# Designing a helical minibinder against a Planctomycetota histidine kinase

The target was a histidine kinase from a Planctomycetota bacterium, and the sequence used may represent just one domain of the protein.

Target sequence: MIRVSHIIANRARPFILDATMSIAEASRFLRKHHVGGAPVTADGRLVGFCSERDIVYRLVGDGRDPDKTVVAEIMSTNVITASPGETALECEDKMREAHVRHLPILEDGEVVACISLRNVLKSELAEYKLEVDCLTDYIRGA

The site was mostly helical. It followed the target's C-terminal helix from L117 to I139, where nonpolar and charged side chains are interspersed, and extended to L89, E92, R96, the loop residue R101 and a patch around E52 and V56. The binder had 72 residues and met this surface with two helices.

Starting binder sequence: HLPKSVQRAIRRINRDARADDAIMAKPERLRQLQKLFGGPEGLPAMLEFARIVGEIDQIFDDVDAANAADAQ

Structure prediction before any mutation:
């Protein structure tokens, strides 16, 4: 049973966008930090999530000016979150049901991390590979 | 038309989404197989478990390699 706290154990503070940031600034931020999206705050409160997908389809697809469009105008506002105590399975289910690929992690009302579906699946894979090693030893012994 | 950097982003986003979709159901299948390990179907279940784990590992390796090549 893998928990979110395990997935985020060695992470620095999360990369967060401000809702008033221009898309040009947000795009540079996402590229600089090598993330596919980031939580969005306004007045210190989580208000949305902005992904590379949002930028590609909502800004570029509609021909908007990245210098004149702010994150709040294209971000997703139905933000599904998780806590450090939740399991990878619970997070996987949340992302599947809500059709999202990222979950901001909240602890005591603050965003403490953000995990991706890829992070969750890779963590599960690491555990499964340990299980295969044990099975390989068992099969060879039988 | 779309800049090359945007085209690369679209390819990466779609490639990642397809890989995630291909893997998404497999963790539940793996857990179901684990329930069989102690029973009469135990050995076939263990072999199938190992096979599926190898498939997942290969899918991630393939998508990571394709994303790295596209970024160059």
């Amino acid at each position: 049973m893998i928990r979110v706290s395990h997935i985020i154990a060695n992470r620095a503070r999360p990369f967060i966008l401000d809702a008033t940031m221009s898309i040009a600034e947000a795009s540079r931020f996402l590229r600089k930090h090598h993330v596919g999206g980031a939580p969005v705050t306004a007045d210190g409160r989580l208000v949305g999530f902005c992904s590379e997908r949002d930028i590609v389809y909502r800004l570029v697809g509609d021909g908007r000016d990245p210098d004149k469009t702010v994150v709040a105008e294209i971000m997703s506002t139905n933000v599904i979150t998780a806590s450090p105590g939740e399991t990878a399975l619970e997070c996987e289910d949340k992302m599947r049901e809500a059709h999202v690929r990222h979950l901001p992690i909240l602890e005591d009302g603050e965003v403490v991390a953000c995990i991706s579906l890829r992070n969750v699946l890779k963590s599960e894979l690491a555990e499964y590979k340990l299980e295969v090693d044990c099975l390989t030893d068992y099969i060879r012994g039988a | 038309h779309l800049p090359k950097s945007v085209q690369r982003a679209i390819r990466r986003i779609n490639r990642d989404a397809r890989a995630d979709d291909a893997i998404m159901a497999k963790p539940e299948r793996l857990r179901q197989l684990q329930k069989l390990f102690g029973g009469p179907e135990g050995l076939p279940a263990m072999l199938e478990f190992a096979r599926i784990v190898g498939e997942i590992d290969q899918i991630f390796d393939d998508v990571d390699a394709a994303n790295a090549a596209d970024a160059q």

All structures and binding outcomes described here came from computation, and none was measured. In each step a script made three swaps in the binder, and the variant was compared with the reference, meaning the best design up to then. Because swaps came together, explanations that single one out are inferences.

## Along the target's C-terminal helix

Step 1 made I23M, F37K and D57R, and the modelled interface deteriorated. Binder D57 had lain against the target's L125 and formed a salt bridge with K129. Arginine only grazed L125 and brought a positive charge near that lysine, a likely cost. K37 exchanged a nonpolar contact with target L135 for a salt bridge to E131, while M23 stayed on target L121. The starting design remained the reference.

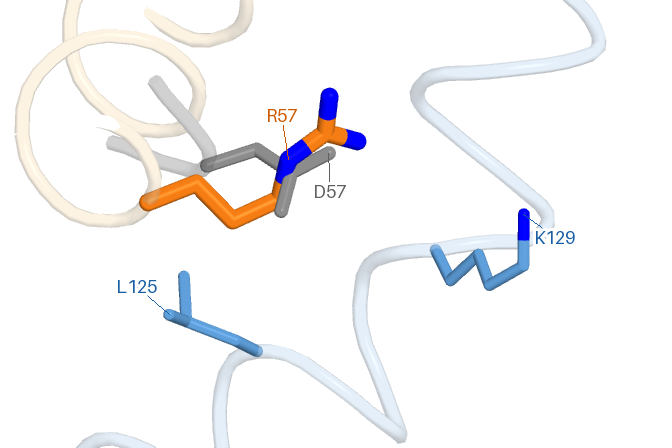
D57R is shown with target L125 and K129, with the old side chain in gray, the new one in orange and the target's residues in blue. Each close-up shows one of several predicted models, with close polar atoms joined by dashes; some don't hold up in repeat predictions, and the text doesn't count them.

Step 2 combined D16E, M24E and F49R, a set predicted to be severely damaging. The variant could not be placed reliably on the target, so only the old contacts offer clues. Binder F49 had sat among the target's Y128, E131, V132 and L135, and M24 against E92, R96 and L117. Putting charges into both nonpolar positions plausibly spoiled the fit. D16 had held target R118 through a salt bridge and a backbone hydrogen bond.

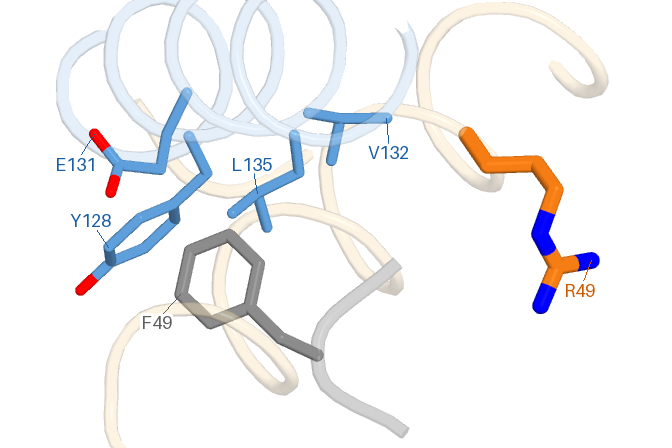
F49R is shown with target Y128, E131, V132 and L135, with the variant laid onto the earlier design's pose.

With I13Y, A19K and L47Y in step 3, the modelled interface deteriorated sharply, and again no dependable binding arrangement emerged. Binder I13 had rested against target E52, while A19 and L47 had only brushed the target's R118 and I139. Each replacement was larger, so crowding is one possibility, and K19 may also have been repelled by R118.

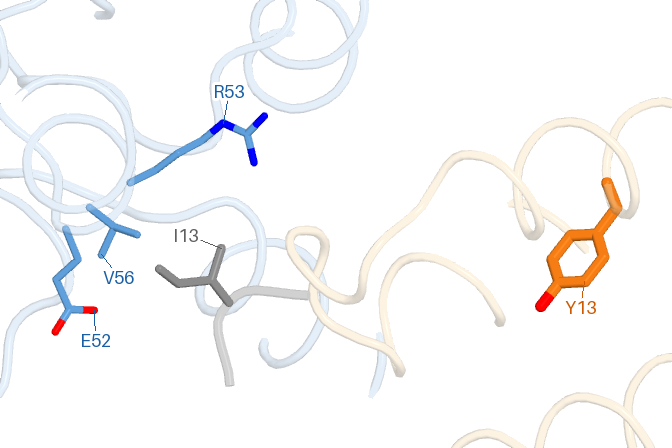
I13Y is shown with target E52, R53 and V56, with the variant superimposed on the earlier design's pose.

## Around the target's R96, R101 and L117

Step 4 brought V6Y, M24Q and L47F, which were predicted to be highly damaging. The new aromatics made fuller contact, Y6 with target V60 and F47 with target I139. However, Q24 kept only R96 of methionine's partners, and binder D20 lost its salt bridge to target R118. A polar amide was probably a poor substitute for methionine beside the target's L117.

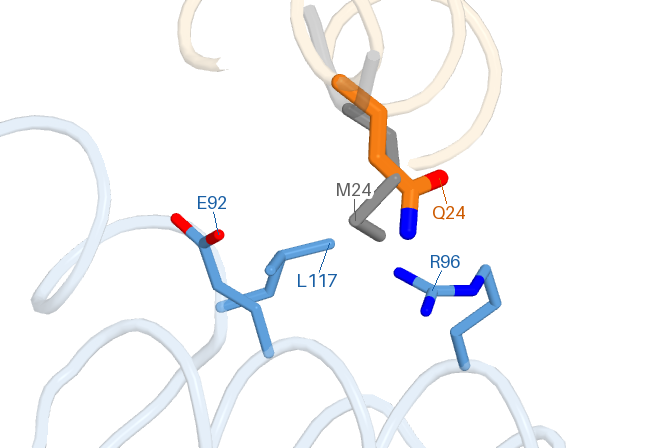
M24Q is shown with target E92, R96 and L117.

In step 5, D20Y, M24V and V53R caused a large deterioration of the modelled interface, leaving its geometry uncertain. Tyrosine could not reproduce the salt bridges from binder D20 to the target's R101 and R118, and valine lacks methionine's reach. Binder V53 had fitted against target Y128, K129 and V132, where a long, positive arginine may have been unwelcome.

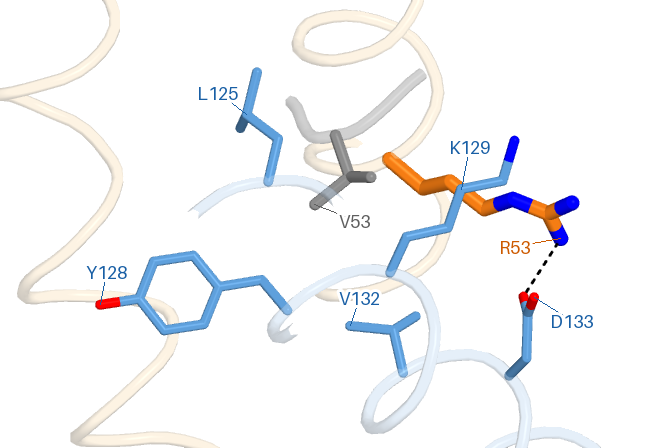
V53R is shown with target L125, Y128, K129, V132 and D133.

Step 6 introduced A9L, D20E and D57E, and the modelled interface improved. Binder A9 had scarcely reached target V56, whereas leucine lay against both V56 and E52, plausibly filling spare space. E20 kept the target's R101, L117 and L121 as partners but gave up the bridge to R118. E57 preserved the contacts with target L125 and K129. This variant became the reference.

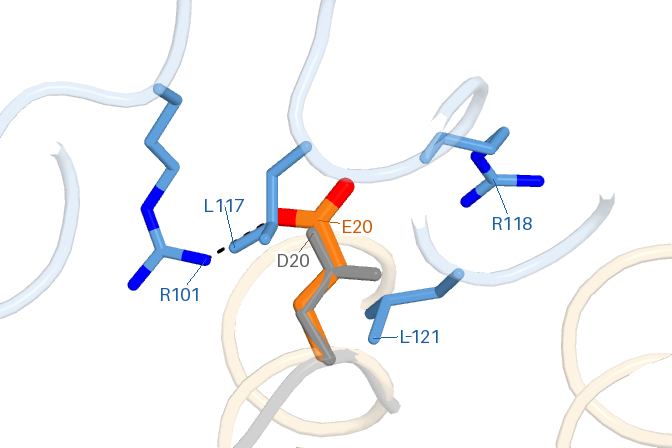
D20E is shown with target R101, L117, R118 and L121.

## Helix 2 and the target's charged residues

The swaps of step 7, R12K, L43M and A50E, were predicted to be strongly damaging. K12 still paired with target E52, and M43 still touched target I139. Binder position 50 stayed against target V132, but the glutamate brought its charge close to the target's D133. That repulsion is the most evident suspect, and the neighbouring binder residues F49 and V53 also lost some contact.

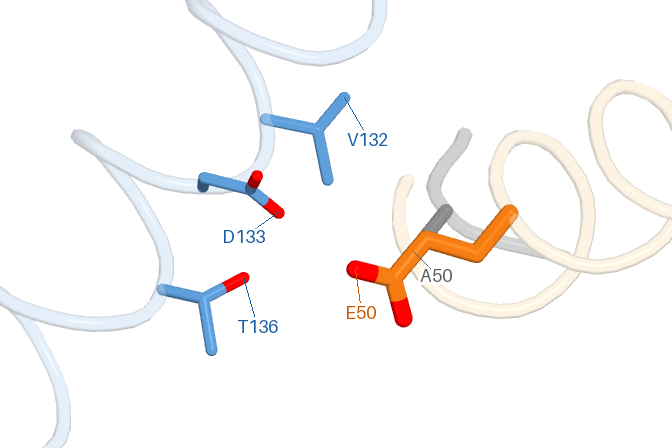
A50E is shown with target V132, D133 and T136.

Step 8 tried N14Q, F37E and E57D, and the modelled interface deteriorated. In the reference, binder N14 had hydrogen-bonded to target Y57 and F37 had covered target L135. Neither replacement found a lasting partner. The shorter D57 kept its salt bridge to target K129, so the losses at 14 and 37 seem likelier causes.

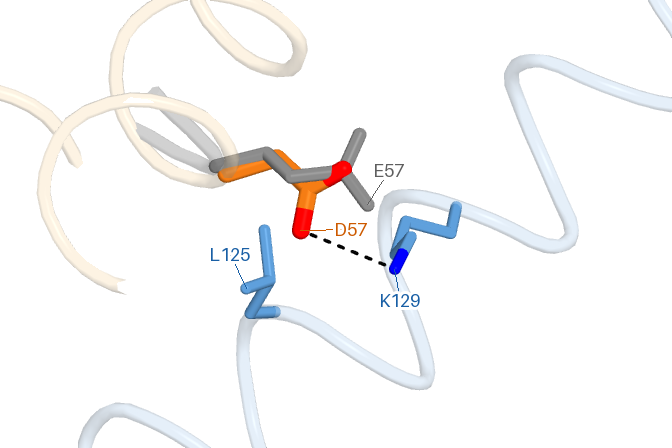
E57D is shown with target L125 and K129.

For step 9 the swaps were I13V, F60Y and V63E, and the prediction was that they were damaging. V13 kept isoleucine's partners, and E63 gained a salt bridge to target R118 as binder D16 lost its own. The clearest change was at binder position 60, where tyrosine touched the target's R118 and K122 but left L121 and L125. Its hydroxyl may have drawn the ring off the leucines.

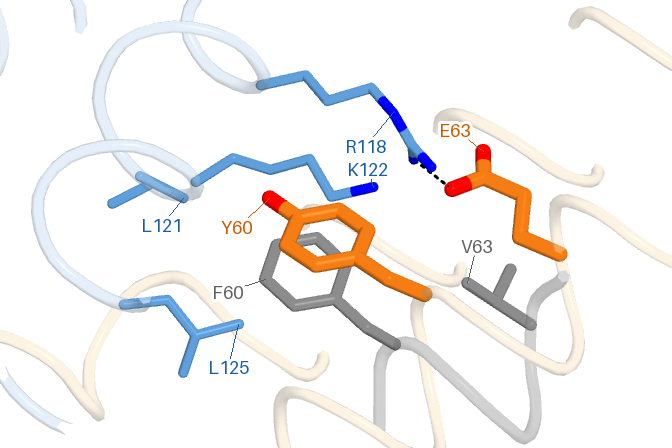
F60Y and V63E are shown with target R118, L121, K122 and L125.

Step 10 made L2I, E20D and I56V, after which the modelled interface deteriorated greatly. D20 regained the bridge to target R118 but no longer lay against L121. Binder V56 still met target L125 with a smaller side chain, and I2 lost a faint contact with target V60. Thinner nonpolar packing may have contributed, though these small changes hardly explain so large a decline.

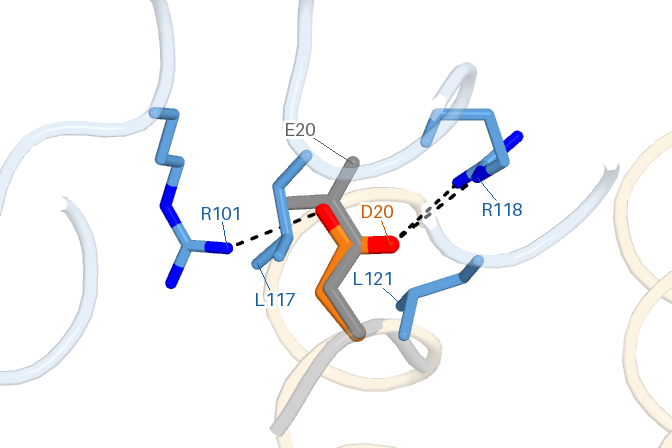
E20D is shown with target R101, L117, R118 and L121.

## The surface from the target's L89 to Y138

In step 11, E28R, R31Y and L36Q were predicted to be advantageous. Binder E28 had had no stable partner, but arginine lay against target L89 and formed a salt bridge with D93, a charge match that glutamate could not offer. Y31 kept the L89 contact and added the target's M1. Position 36 stayed out of the interface. All three swaps passed into the new reference.

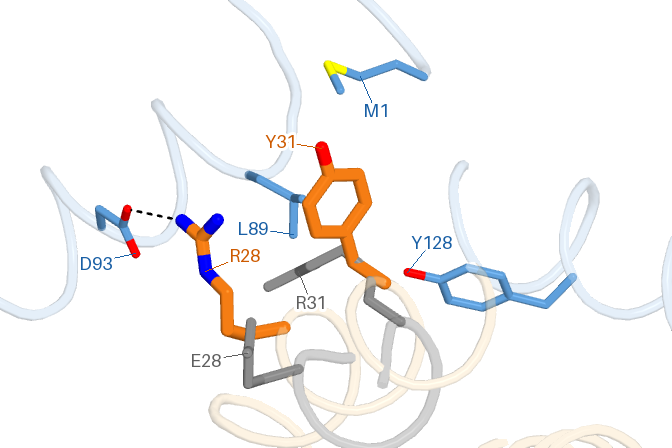
R31Y and E28R are shown with target M1, L89, D93 and Y128.

Step 12 combined E20D, Q34A and F60M, and the modelled interface deteriorated steeply. Binder F60 had spanned the target's R118, L121, K122 and L125, whereas methionine reached only K122. D20 again bridged to target R118 while leaving L121, and A34 lost glutamine's hydrogen bond to target E131. As in step 9, uncovering the target's leucines appeared costly.

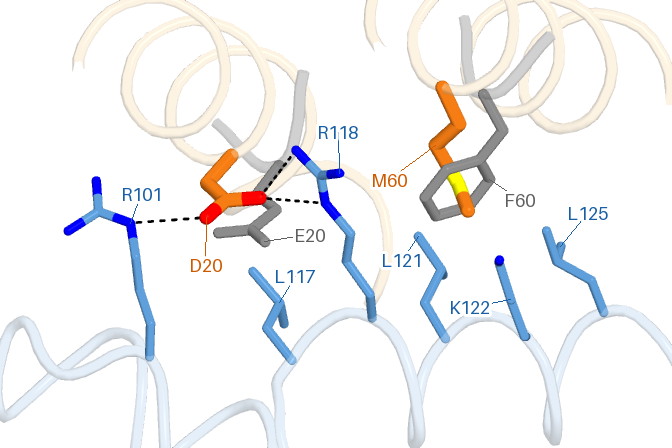
E20D and F60M are shown with target R101, L117, R118, L121, K122 and L125.

D21S, Y31A and F37L, the swaps of step 13, were predicted to be very damaging. Serine could not keep the salt bridge from binder D21 to target R101. A31 left the target's M1 and only skimmed L89, and L37 made just a glancing contact with L135. Each side chain had shrunk, and the losses probably added up.

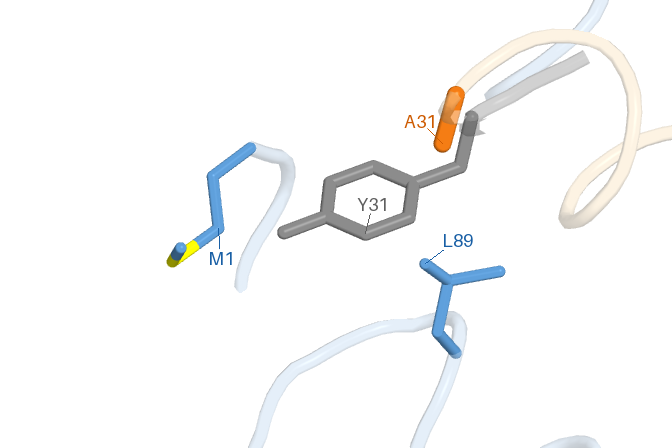
Y31A is shown with target M1 and L89.

With M46D, F49Y and E57D in step 14, the modelled interface deteriorated. Binder M46 had covered the target's L135 and Y138, but aspartate lost Y138 and set a charge beside the leucine. Y49 lost L135, and binder L43 came away from target I139. Since D57 kept glutamate's contacts, the added polarity at this nonpolar end is the more plausible cause.

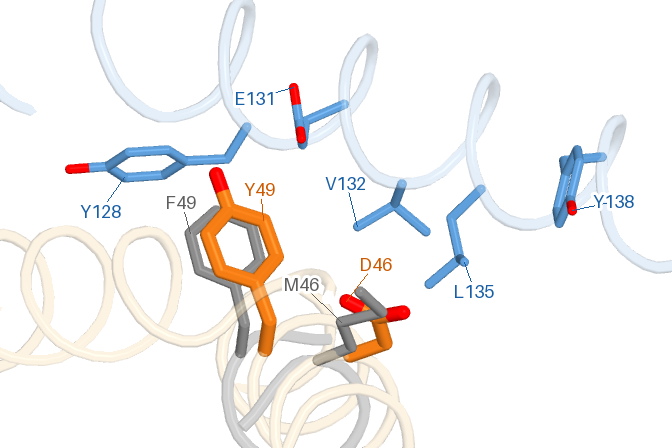
F49Y and M46D are shown with target Y128, E131, V132, L135 and Y138.

## Helix 1 opposite the target's E124 and Y128

Step 15 introduced A22E, P27M and Y31R, and the modelled interface improved. Binder P27 had touched the target's E92 and E124, while the longer methionine stretched across L121, E124, L125 and Y128. The restored R31 kept target L89 and now formed salt bridges with E92 and E124 and a hydrogen bond with Y128. E22 had no steady partner. Although binder R28 lost target D93 and ended up near the like-charged R96, this variant became the reference.

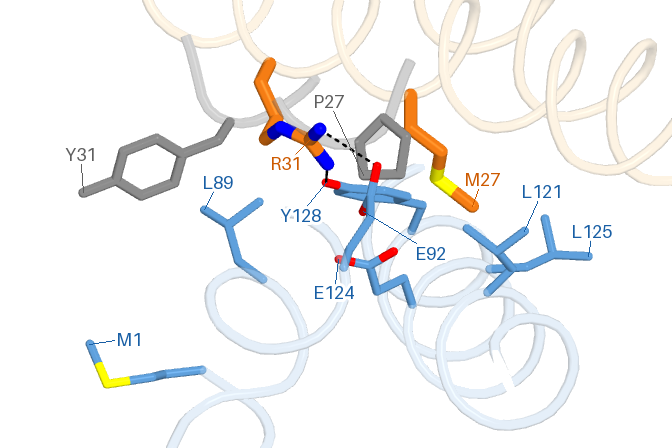
P27M and Y31R are shown with target M1, L89, E92, L121, E124, L125 and Y128.

Step 16 made M27P, R28E and E57D, a combination predicted to be severely damaging. Proline made only faint contacts, and binder R31, though unchanged, lost its polar links to the target's E92, E124 and Y128. E28 found no partner, and D57 kept the old contacts. This suggests that position 27 both supplied packing and helped to position R31.

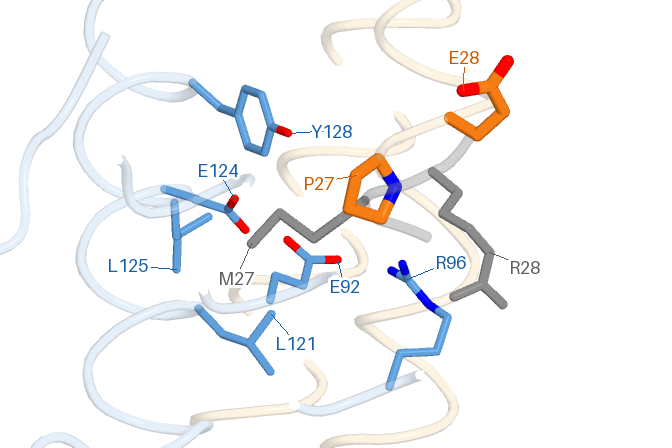
M27P and R28E are shown with target E92, R96, L121, E124, L125 and Y128.

In step 17, M27Y, R31Y and E57W made the modelled interface deteriorate. Y27 kept much of methionine's packing and hydrogen-bonded to the backbone of target L121 and L125. Y31, however, held no steady contact, unlike in step 11, so its fit apparently depended on its neighbours. W57 rested against target K129 but lost both the salt bridge and L125.

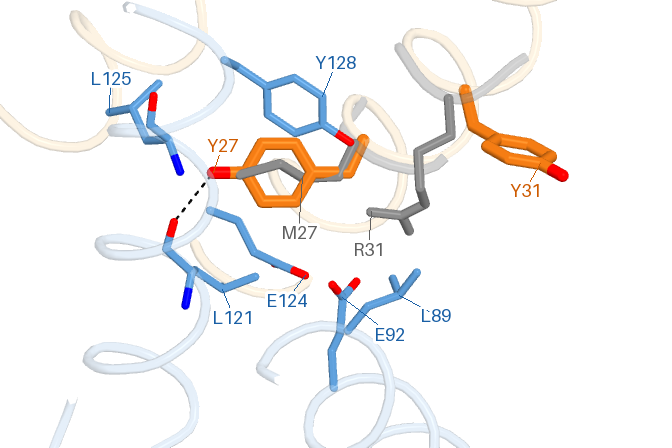
M27Y and R31Y are shown with target L89, E92, L121, E124, L125 and Y128.

Step 18 tried I13L, R31Q and E57P, which were predicted to be tolerated, with little change either way and no new reference. L13 kept the target's E52 and R53. Q31 only brushed its surroundings, and P57 retained target L125 without the K129 bridge. The contacts do not explain why these losses cost so little, but the salt bridges at 31 and 57 seem to have been dispensable here.

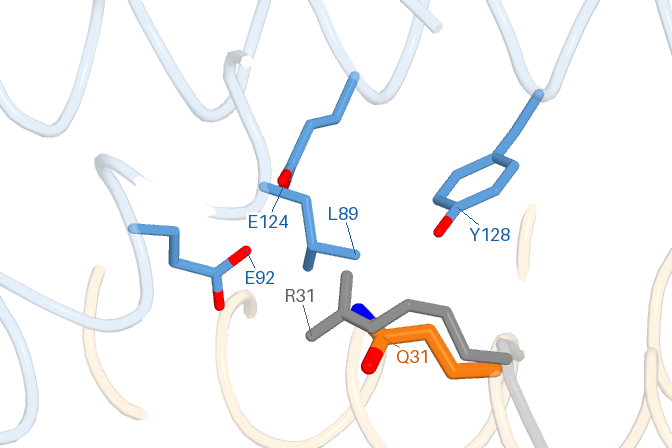
R31Q is shown with target L89, E92, E124 and Y128.

After H1G, M27L and E57D in step 19, the modelled interface was about as good as before, and the reference stood. L27 kept the target's E124 and Y128 while losing L121 and L125, and binder R31 lost its hydrogen bond to Y128. D57 still bridged to target K129, and binder position 1 remained unengaged. Leucine apparently supplied enough nonpolar bulk at 27.

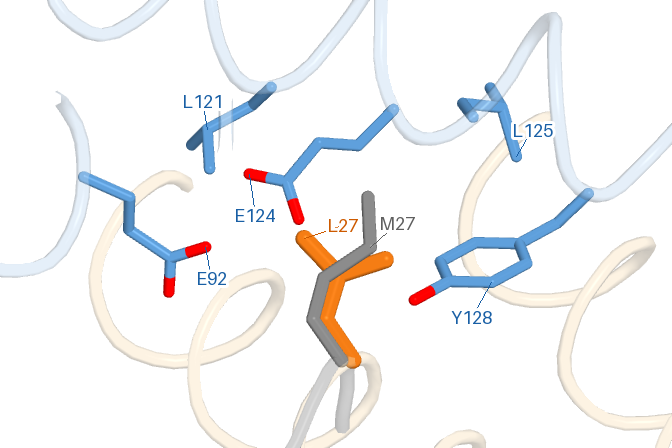
M27L is shown with target E92, L121, E124, L125 and Y128.

## The whole interface

The best design was that of step 15, with a confidently predicted interface that was greatly improved over the start. It carried A9L, D20E, A22E, P27M, E28R, L36Q and D57E, with position 31 back at arginine.

Final binder sequence: HLPKSVQRLIRRINRDARAEDEIMAKMRRLRQLQKQFGGPEGLPAMLEFARIVGEIEQIFDDVDAANAADAQ

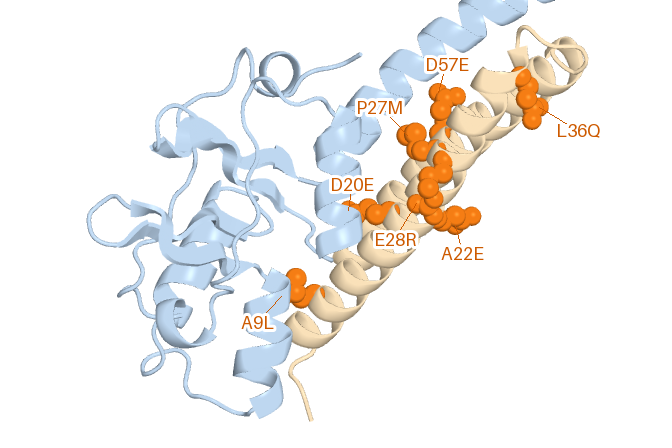
The final complex is shown with the target in pale blue, the binder in pale orange and the side chains that differ from the start as orange spheres.

The predictions favored continuous nonpolar cover along the target's C-terminal helix. On the binder, that meant M24 at target L117, methionine or leucine at 27 against E124 and Y128, and F60 over L121 and L125. Further along, F37, M46 and F49 surrounded target L135, with the small A50 and V53 on V132. Leucine at binder position 9 suited the target's E52 and V56 patch.

Among polar groups, the predictions favored acids at binder positions 20 and 21 facing target R101, with glutamate apparently preferable at 20. Arginine at 31 and either acid at 57 complemented nearby target charges, although neither position appeared to require its salt bridge.

The changes to avoid, judging from combined swaps, were charges or polar groups at binder positions 24, 37, 46, 49 and 53, an acid at 50 beside target D133, and a return to proline at 27. Replacements for F60 that left the target's leucines also fared poorly, and in these models a new salt bridge generally did not make up for lost nonpolar packing.